# Tuning a minibinder against TraN

The starting design is a 66-residue helical minibinder set against a patch of helices and loops on TraN, a conjugative transposon protein from Flavobacteriaceae. Every structure and outcome here comes from computation, not from a lab measurement.

Target sequence: MKKYVLASFIVLGSLSINAQDDVNASATLKVGDVIEIGNPSTSKYKHIKFPRANFIIKRNGVADYKSALGEEVVVTEVEMLKEGDTRISVKRKDGRRFFNTVSNVSISLEKAIEANEIKI

Starting binder: PHYSAEYFDLNDPDDLALVRAFRRWARERGIPAPYGGSDREMLRAFLRYVRENRHNPDLMRMIASV

Modelled complex:
């Protein structure tokens, strides 16, 4: 009886596994994982802490936050601040700096995924 | 171009200082700009000038000094 209940749960679980894999990837993201920057949810990104435009211009960068769309980034740090509130640090996969400024930026992971600012 | 004025806040003293430094720098050089206009008008002129002149080391030195 109990093994047949588990089998039924496994069939439902295959559909849930795909959805849970997306959620679990968010919950199990680790250093070295590659993720992609999606569309900004405001005029600039809300949950990715890119440098200020002032600083970008001082470094002779182009302060065009939308140009980050599609950029692959590598996780360099994962910190769970509280339940449902994970901060990650990322660097560009190509080894270049963000907007000719910093090598790493901070992301509020769960909020960034919910806002489609990060794709996993 | 990609230098949008919306990314700057003229209530922020760092952003305002950059615009006002450009006003002085440009005036000294006779560069056409809206000197009689608002700081917001000067911000737009500054961003346009940077887009067109970002390879000018004299401009970049002024920007870095602010």
């Amino acid at each position: 009886m109990k093994k047949y209940v588990l089998a039924s749960f496994i069939v439902l679980g295959s559909l849930s596994i795909n959805a849970q894999d997306d959620v679990n990837a968010s919950a199990t993201l680790k250093v070295g994982d590659v993720i992609e920057i999606g569309n900004p949810s405001t005029s600039k990104y809300k949950h990715i802490k890119f440098p200020r435009a002032n600083f970008i211009i001082k470094r002779n960068g182009v302060a065009d936050y939308k140009s980050a769309l599609g950029e692959e980034v590598v996780v360099t740090e994962v910190e769970m601040l509280k339940e449902g509130d994970t901060r990650i640090s990322v660097k560009r996969k190509d080894g270049r700096r963000f907007f000719n400024t910093v090598s790493n930026v901070s992301i509020s992971l769960e909020k960034a995924i919910e806002a489609n600012e990060i794709k996993i | 171009p990609h230098y949008s004025a919306e990314y700057f806040d003229l209530n922020d003293p760092d952003d305002l200082a950059l615009v006002r430094a450009f006003r002085r720098w440009a005036r000294e050089r006779g560069i056409p700009a809206p000197y009689g206009g608002s700081d917001r008008e000067m911000l737009r002129a500054f961003l346009r000038y940077v887009r067109e002149n970002r390879h000018n080391p004299d401009l970049m030195r002024m920007i870095a000094s602010v």

Residues belong to the binder unless marked as the target's. In the N-terminal loop, Y3 rests on target I57 and V62, Y7 on target S43, K44 and Y65, and F8 on target A53, N54 and I57. D12, D14 and D15 form salt bridges with target R52, while R54, M60 and I63 meet the stretch from target I57 to N60.

Each variant is built on and compared with the reference, meaning the best design so far.

## H2D/H55D

Loop residue H2 lies against target D64, while H55, in another loop, has no stable contact. After H2D/H55D, predicted affinity is lower.

Neither aspartate holds a contact, although R54 gains a hydrogen bond to the backbone of target G61. Lost packing at position 2 may be the cost, but H55D could also contribute.

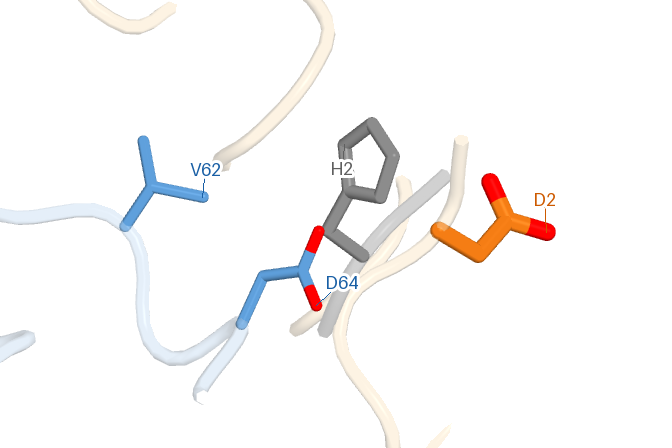
H2D near target V62 and D64, with the old side chain gray, the new one orange and target residues blue. These views use one predicted model apiece and draw its polar contacts as dashes; the discussion ignores those that don't recur across predictions.

## H2N/Y7A

H2 touches target D64, and Y7 supplements its packing with a hydrogen bond to the backbone of target S43. With H2N/Y7A in place, modelled binding falls sharply.

The binder shifts: N2 hydrogen-bonds through its backbone to target N60, A7 only grazes target K58, and D12 loses its salt bridge. The tyrosine ring may help hold the loop in register.

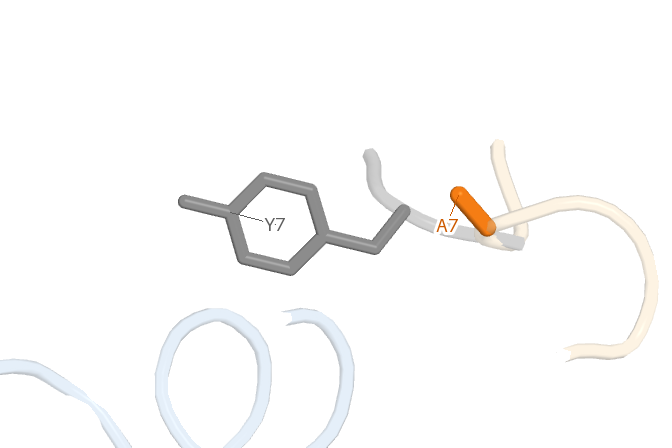
Y7A, with the old binder superimposed on the new pose.

## D15L/I63D

D15 in helix 1 pairs with target R52 and hydrogen-bonds to target N54; I63 in helix 3 leans on target I57 and K58. In this variant, the predicted interaction is greatly weakened.

No reliable placement emerges. Removing a salt bridge and putting a charge into a nonpolar contact are both plausible causes.

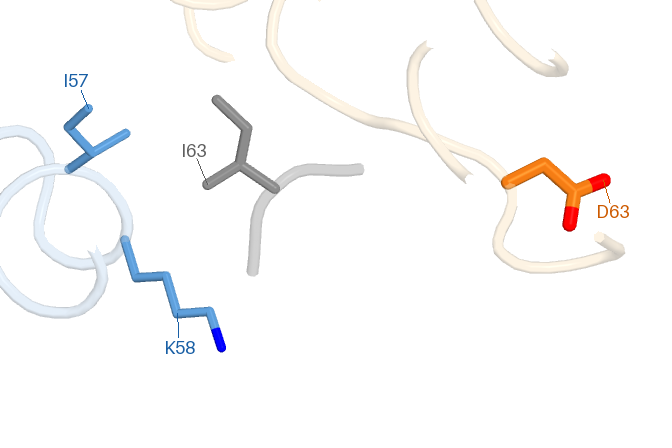
I63D overlaid on the earlier pose, beside target I57 and K58.

## H2E/F8W

H2 contacts target D64, and F8 sits against target A53, N54 and I57. As a result of H2E/F8W, much of the computed affinity is lost.

The binder docks differently, with W8 on target N54, I57 and K58 and E2 just brushing target N60. Tryptophan may be too bulky for the original fit, though its effect is not isolated.

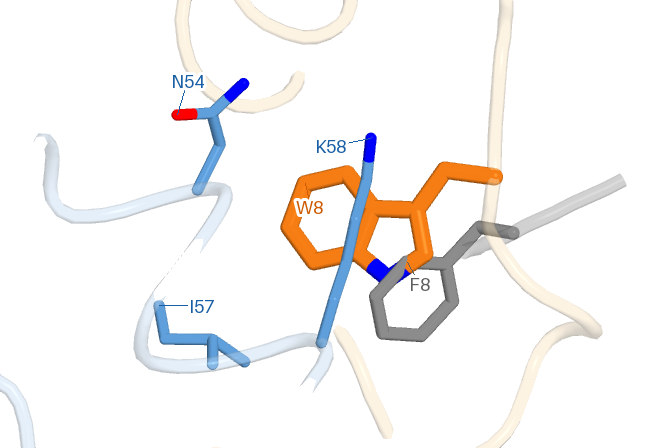
F8W with target N54, I57 and K58, the old binder superimposed on the new pose.

## E6F/L18Q

Loop residue E6 only skims target S43, as L18 in helix 1 does target N54. Carrying E6F/L18Q, the binder is expected to bind far less readily.

Its placement becomes uncertain, which such light original contacts do not explain.

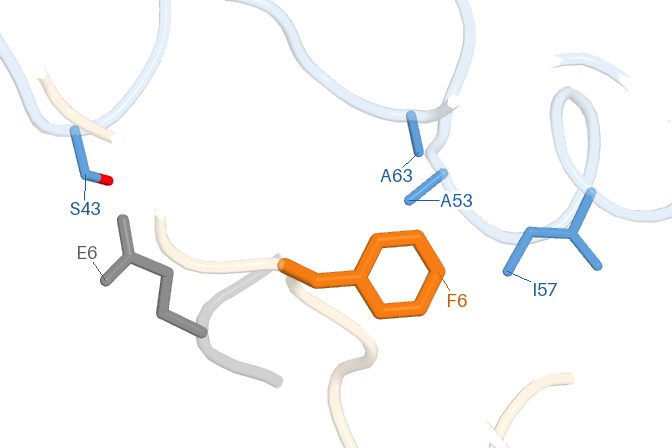
E6F overlaid on the earlier pose, with target S43, A53, I57 and A63.

## Y7L/D14T

Y7 lies on target S43, K44 and Y65; D14 pairs with target R52 and bonds through its backbone to target N54. The predicted effect of Y7L/D14T on binding is strongly detrimental.

There is no dependable pose, perhaps because an aromatic contact and a salt bridge go together.

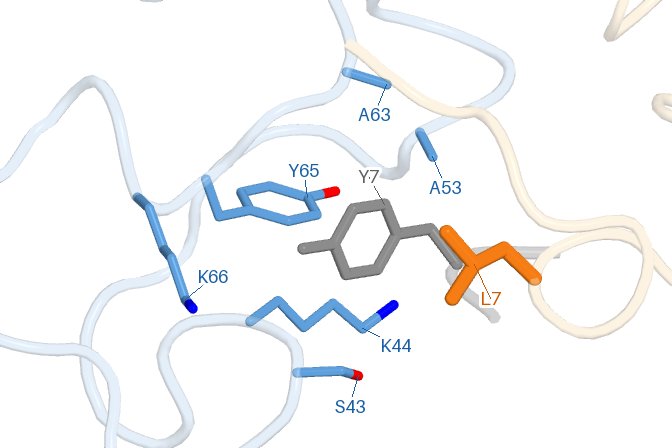
Y7L among target S43, K44, A53, A63, Y65 and K66.

## H2Q/M60R

H2 rests on target D64, and M60 in helix 3 on target N60. After H2Q/M60R, predicted affinity is higher, and this variant becomes the reference.

R60 keeps the packing and hydrogen-bonds to target N60 and the backbone of target I57 and K58. Q2 touches target V62 and D64. Y3 adds a bond to the backbone of target G61 and packing against target A63, while F46 reaches target I57. Arginine plausibly suits the exposed carbonyls at the end of the target helix, but either mutation could supply the gain.

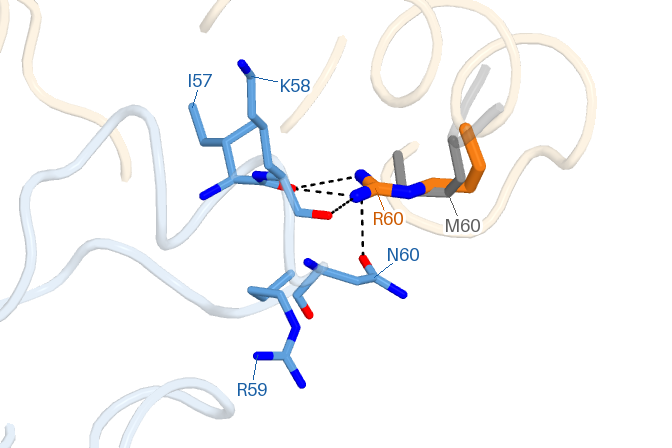
M60R beside target I57, K58, R59 and N60.

## Q2R/Y7V

In the new reference, Q2 meets target V62 and D64, and Y7 still covers target S43, K44 and Y65. With Q2R/Y7V in place, modelled binding drops steeply.

R2 hardly reaches target D64. V7 contacts target S43, A53 and Y65, but E6, D14 and R54 lose hydrogen bonds, suggesting that changes in this loop spread across the interface.

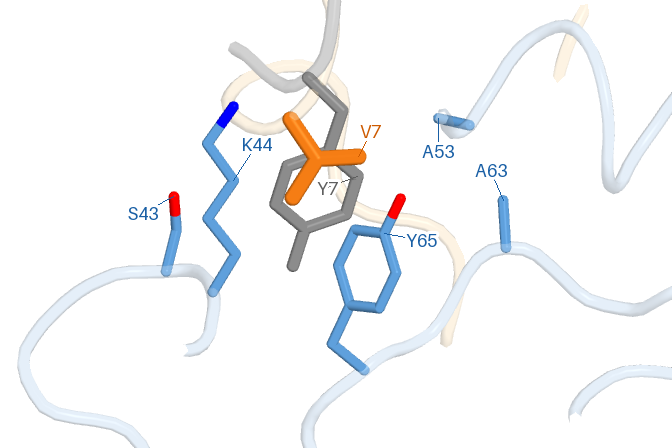
Y7V with target S43, K44, A53, A63 and Y65.

## D14H/R60D

D14 bridges to target R52, and R60 bonds to target I57, K58 and N60. In this variant, the computed interaction is much weaker.

No trustworthy pose results. Histidine lacks the negative charge for the salt bridge, and aspartate cannot donate hydrogen bonds to carbonyls, so both sites probably suffer.

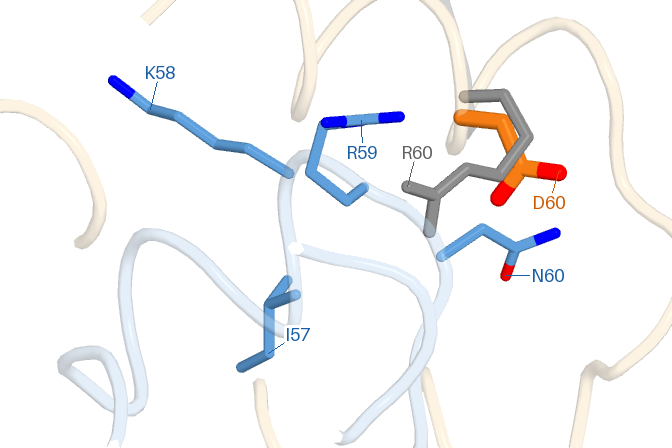
R60D overlaid on the earlier pose, with target I57, K58, R59 and N60.

## E6S/R54H

Here E6 hydrogen-bonds to target S43, while loop residue R54 bonds to target N60 and lies against target V62. As a result of E6S/R54H, a great deal of predicted affinity is lost.

S6 and H54 only graze target S43 and N60 respectively, and R60 loses its bond to the backbone of target K58. The replacements are probably too short.

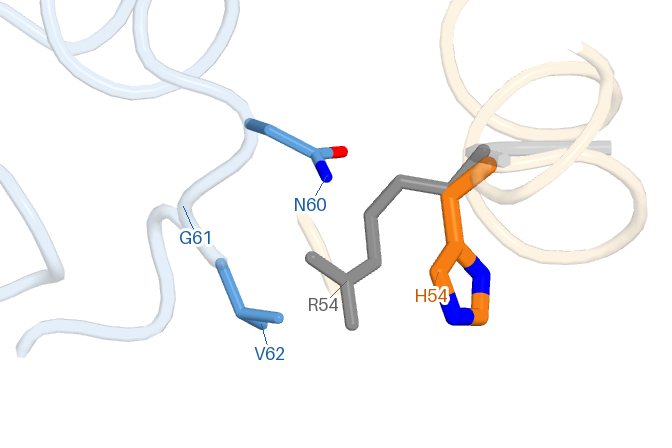
R54H near target N60, G61 and V62.

## Q2H/Y7L

Q2 sits on target V62 and D64, and Y7 on target S43, K44 and Y65. With these mutations, the binder is predicted to engage TraN much less readily.

H2 holds no lasting contact, while L7 touches target K44, A53 and Y65 but not target S43. Leucine may be a poor substitute for the flat ring, although reverting position 2 could also matter.

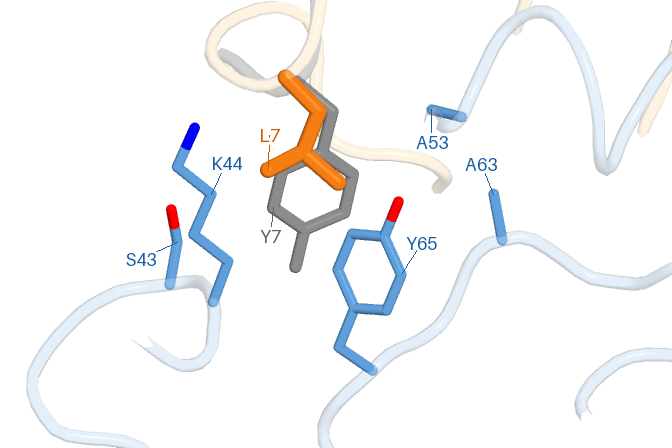
Y7L with target S43, K44, A53, A63 and Y65.

## P1H/Y7T

The terminal P1 brushes target A63 and D64; Y7 spans target S43, K44 and Y65. The modelled effect on binding is highly unfavorable.

H1 has no stable partner, and T7 retains only target Y65. Q2 and Y3 also lose contacts, so a small polar residue at position 7 may loosen the whole loop.

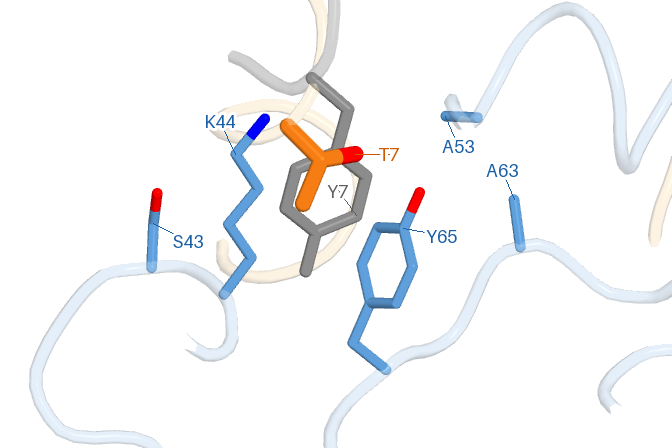
Y7T beside target S43, K44, A53, A63 and Y65.

## Y7L/R54P

These mutations replace the ring on target S43, K44 and Y65 and the arginine on target N60 and V62. After Y7L/R54P, predicted affinity is far lower.

L7 keeps only target Y65, P54 scarcely meets target N60, and Q2, E6 and R60 lose contacts too. Proline cannot donate arginine's hydrogen bonds, which probably compounds the reduced packing.

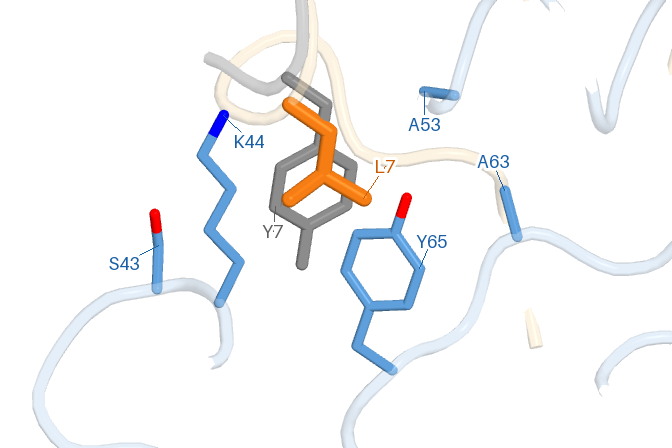
Y7L near target S43, K44, A53, A63 and Y65.

## D15N/L18S

In helix 1, D15 engages target R52 and N54, while L18 lightly touches target N54. With D15N/L18S in place, computed binding falls a long way.

The binder has no convincing placement. Asparagine keeps aspartate's shape, which points to the charge, but losing L18 might also unsettle the helix.

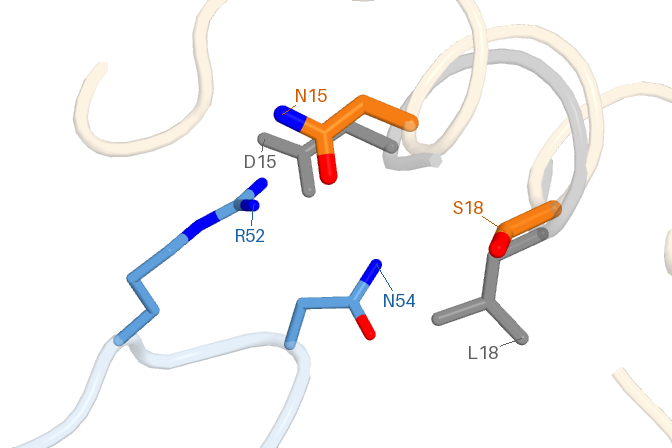
D15N/L18S overlaid on the earlier pose, with target R52 and N54.

## D12A/I63E

Loop residue D12 pairs with target R52, and I63 rests against target I57 and K58. In this variant, the predicted interaction is severely weakened.

The pose is unresolved. As with D15L/I63D, trimming the acidic cluster and charging a nonpolar contact are both likely liabilities.

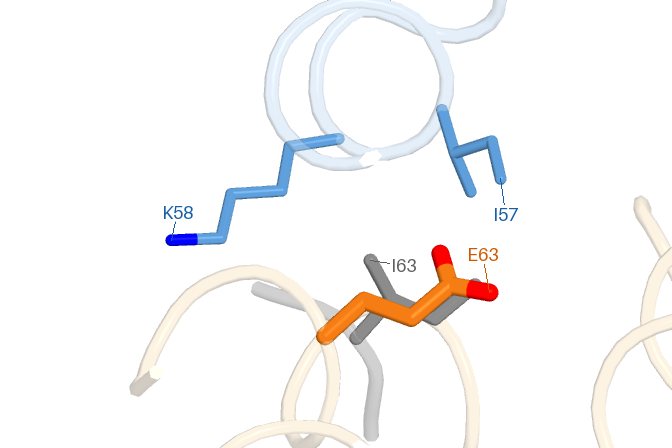
I63E next to target I57 and K58.

## Q2E/R40E

Q2 touches target V62 and D64, while R40 in helix 2 has no persistent target contact. As a result of Q2E/R40E, predicted affinity is gained, and both mutations are kept.

E2 preserves the packing despite the like charge of target D64, and E6 loses its hydrogen bond to target S43. These contacts do not explain the gain. A more negative binder may suit this lysine- and arginine-rich site.

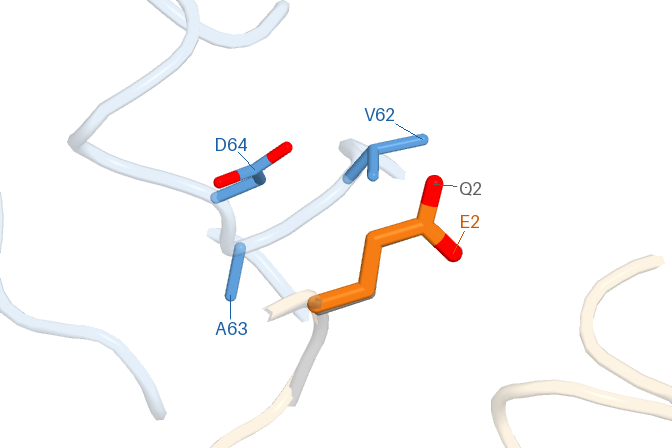
Q2E with target V62, A63 and D64.

## The final design and what TraN wants

The best design overall carries H2E/R40E/M60R relative to the start. Its predicted binding is far better, and its interface is modelled with confidence.

Final binder: PEYSAEYFDLNDPDDLALVRAFRRWARERGIPAPYGGSDEEMLRAFLRYVRENRHNPDLRRMIASV

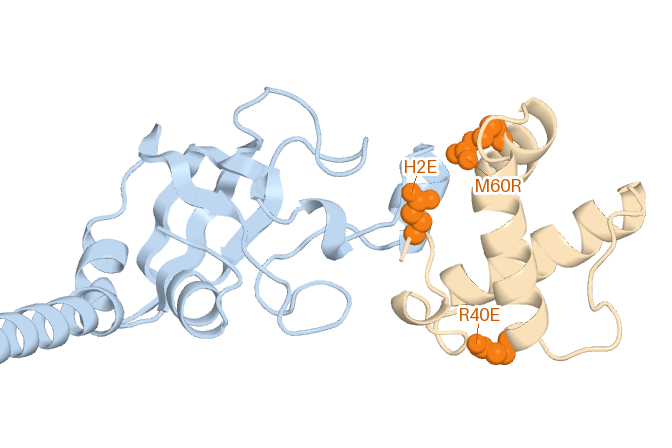
The final complex, with the target pale blue, the binder pale orange and side chains that differ from the start as orange spheres.

The predictions favor an aromatic loop: Y3 on target I57, V62 and A63, Y7 on target S43, K44 and Y65, and F8 on target A53, N54 and I57. They also favor aspartates at 12, 14 and 15 around target R52, long hydrogen-bond donors at 54 and 60 near target N60, and a nonpolar I63 against target I57 and K58. Glutamine or glutamate fits position 2.

They disfavor smaller residues at 7, tryptophan at 8, loss of the clustered acids, histidine or proline at 54, acids at 60 or 63, and possibly replacing E6 or L18. Since every variant pairs mutations, each single-position preference remains an inference.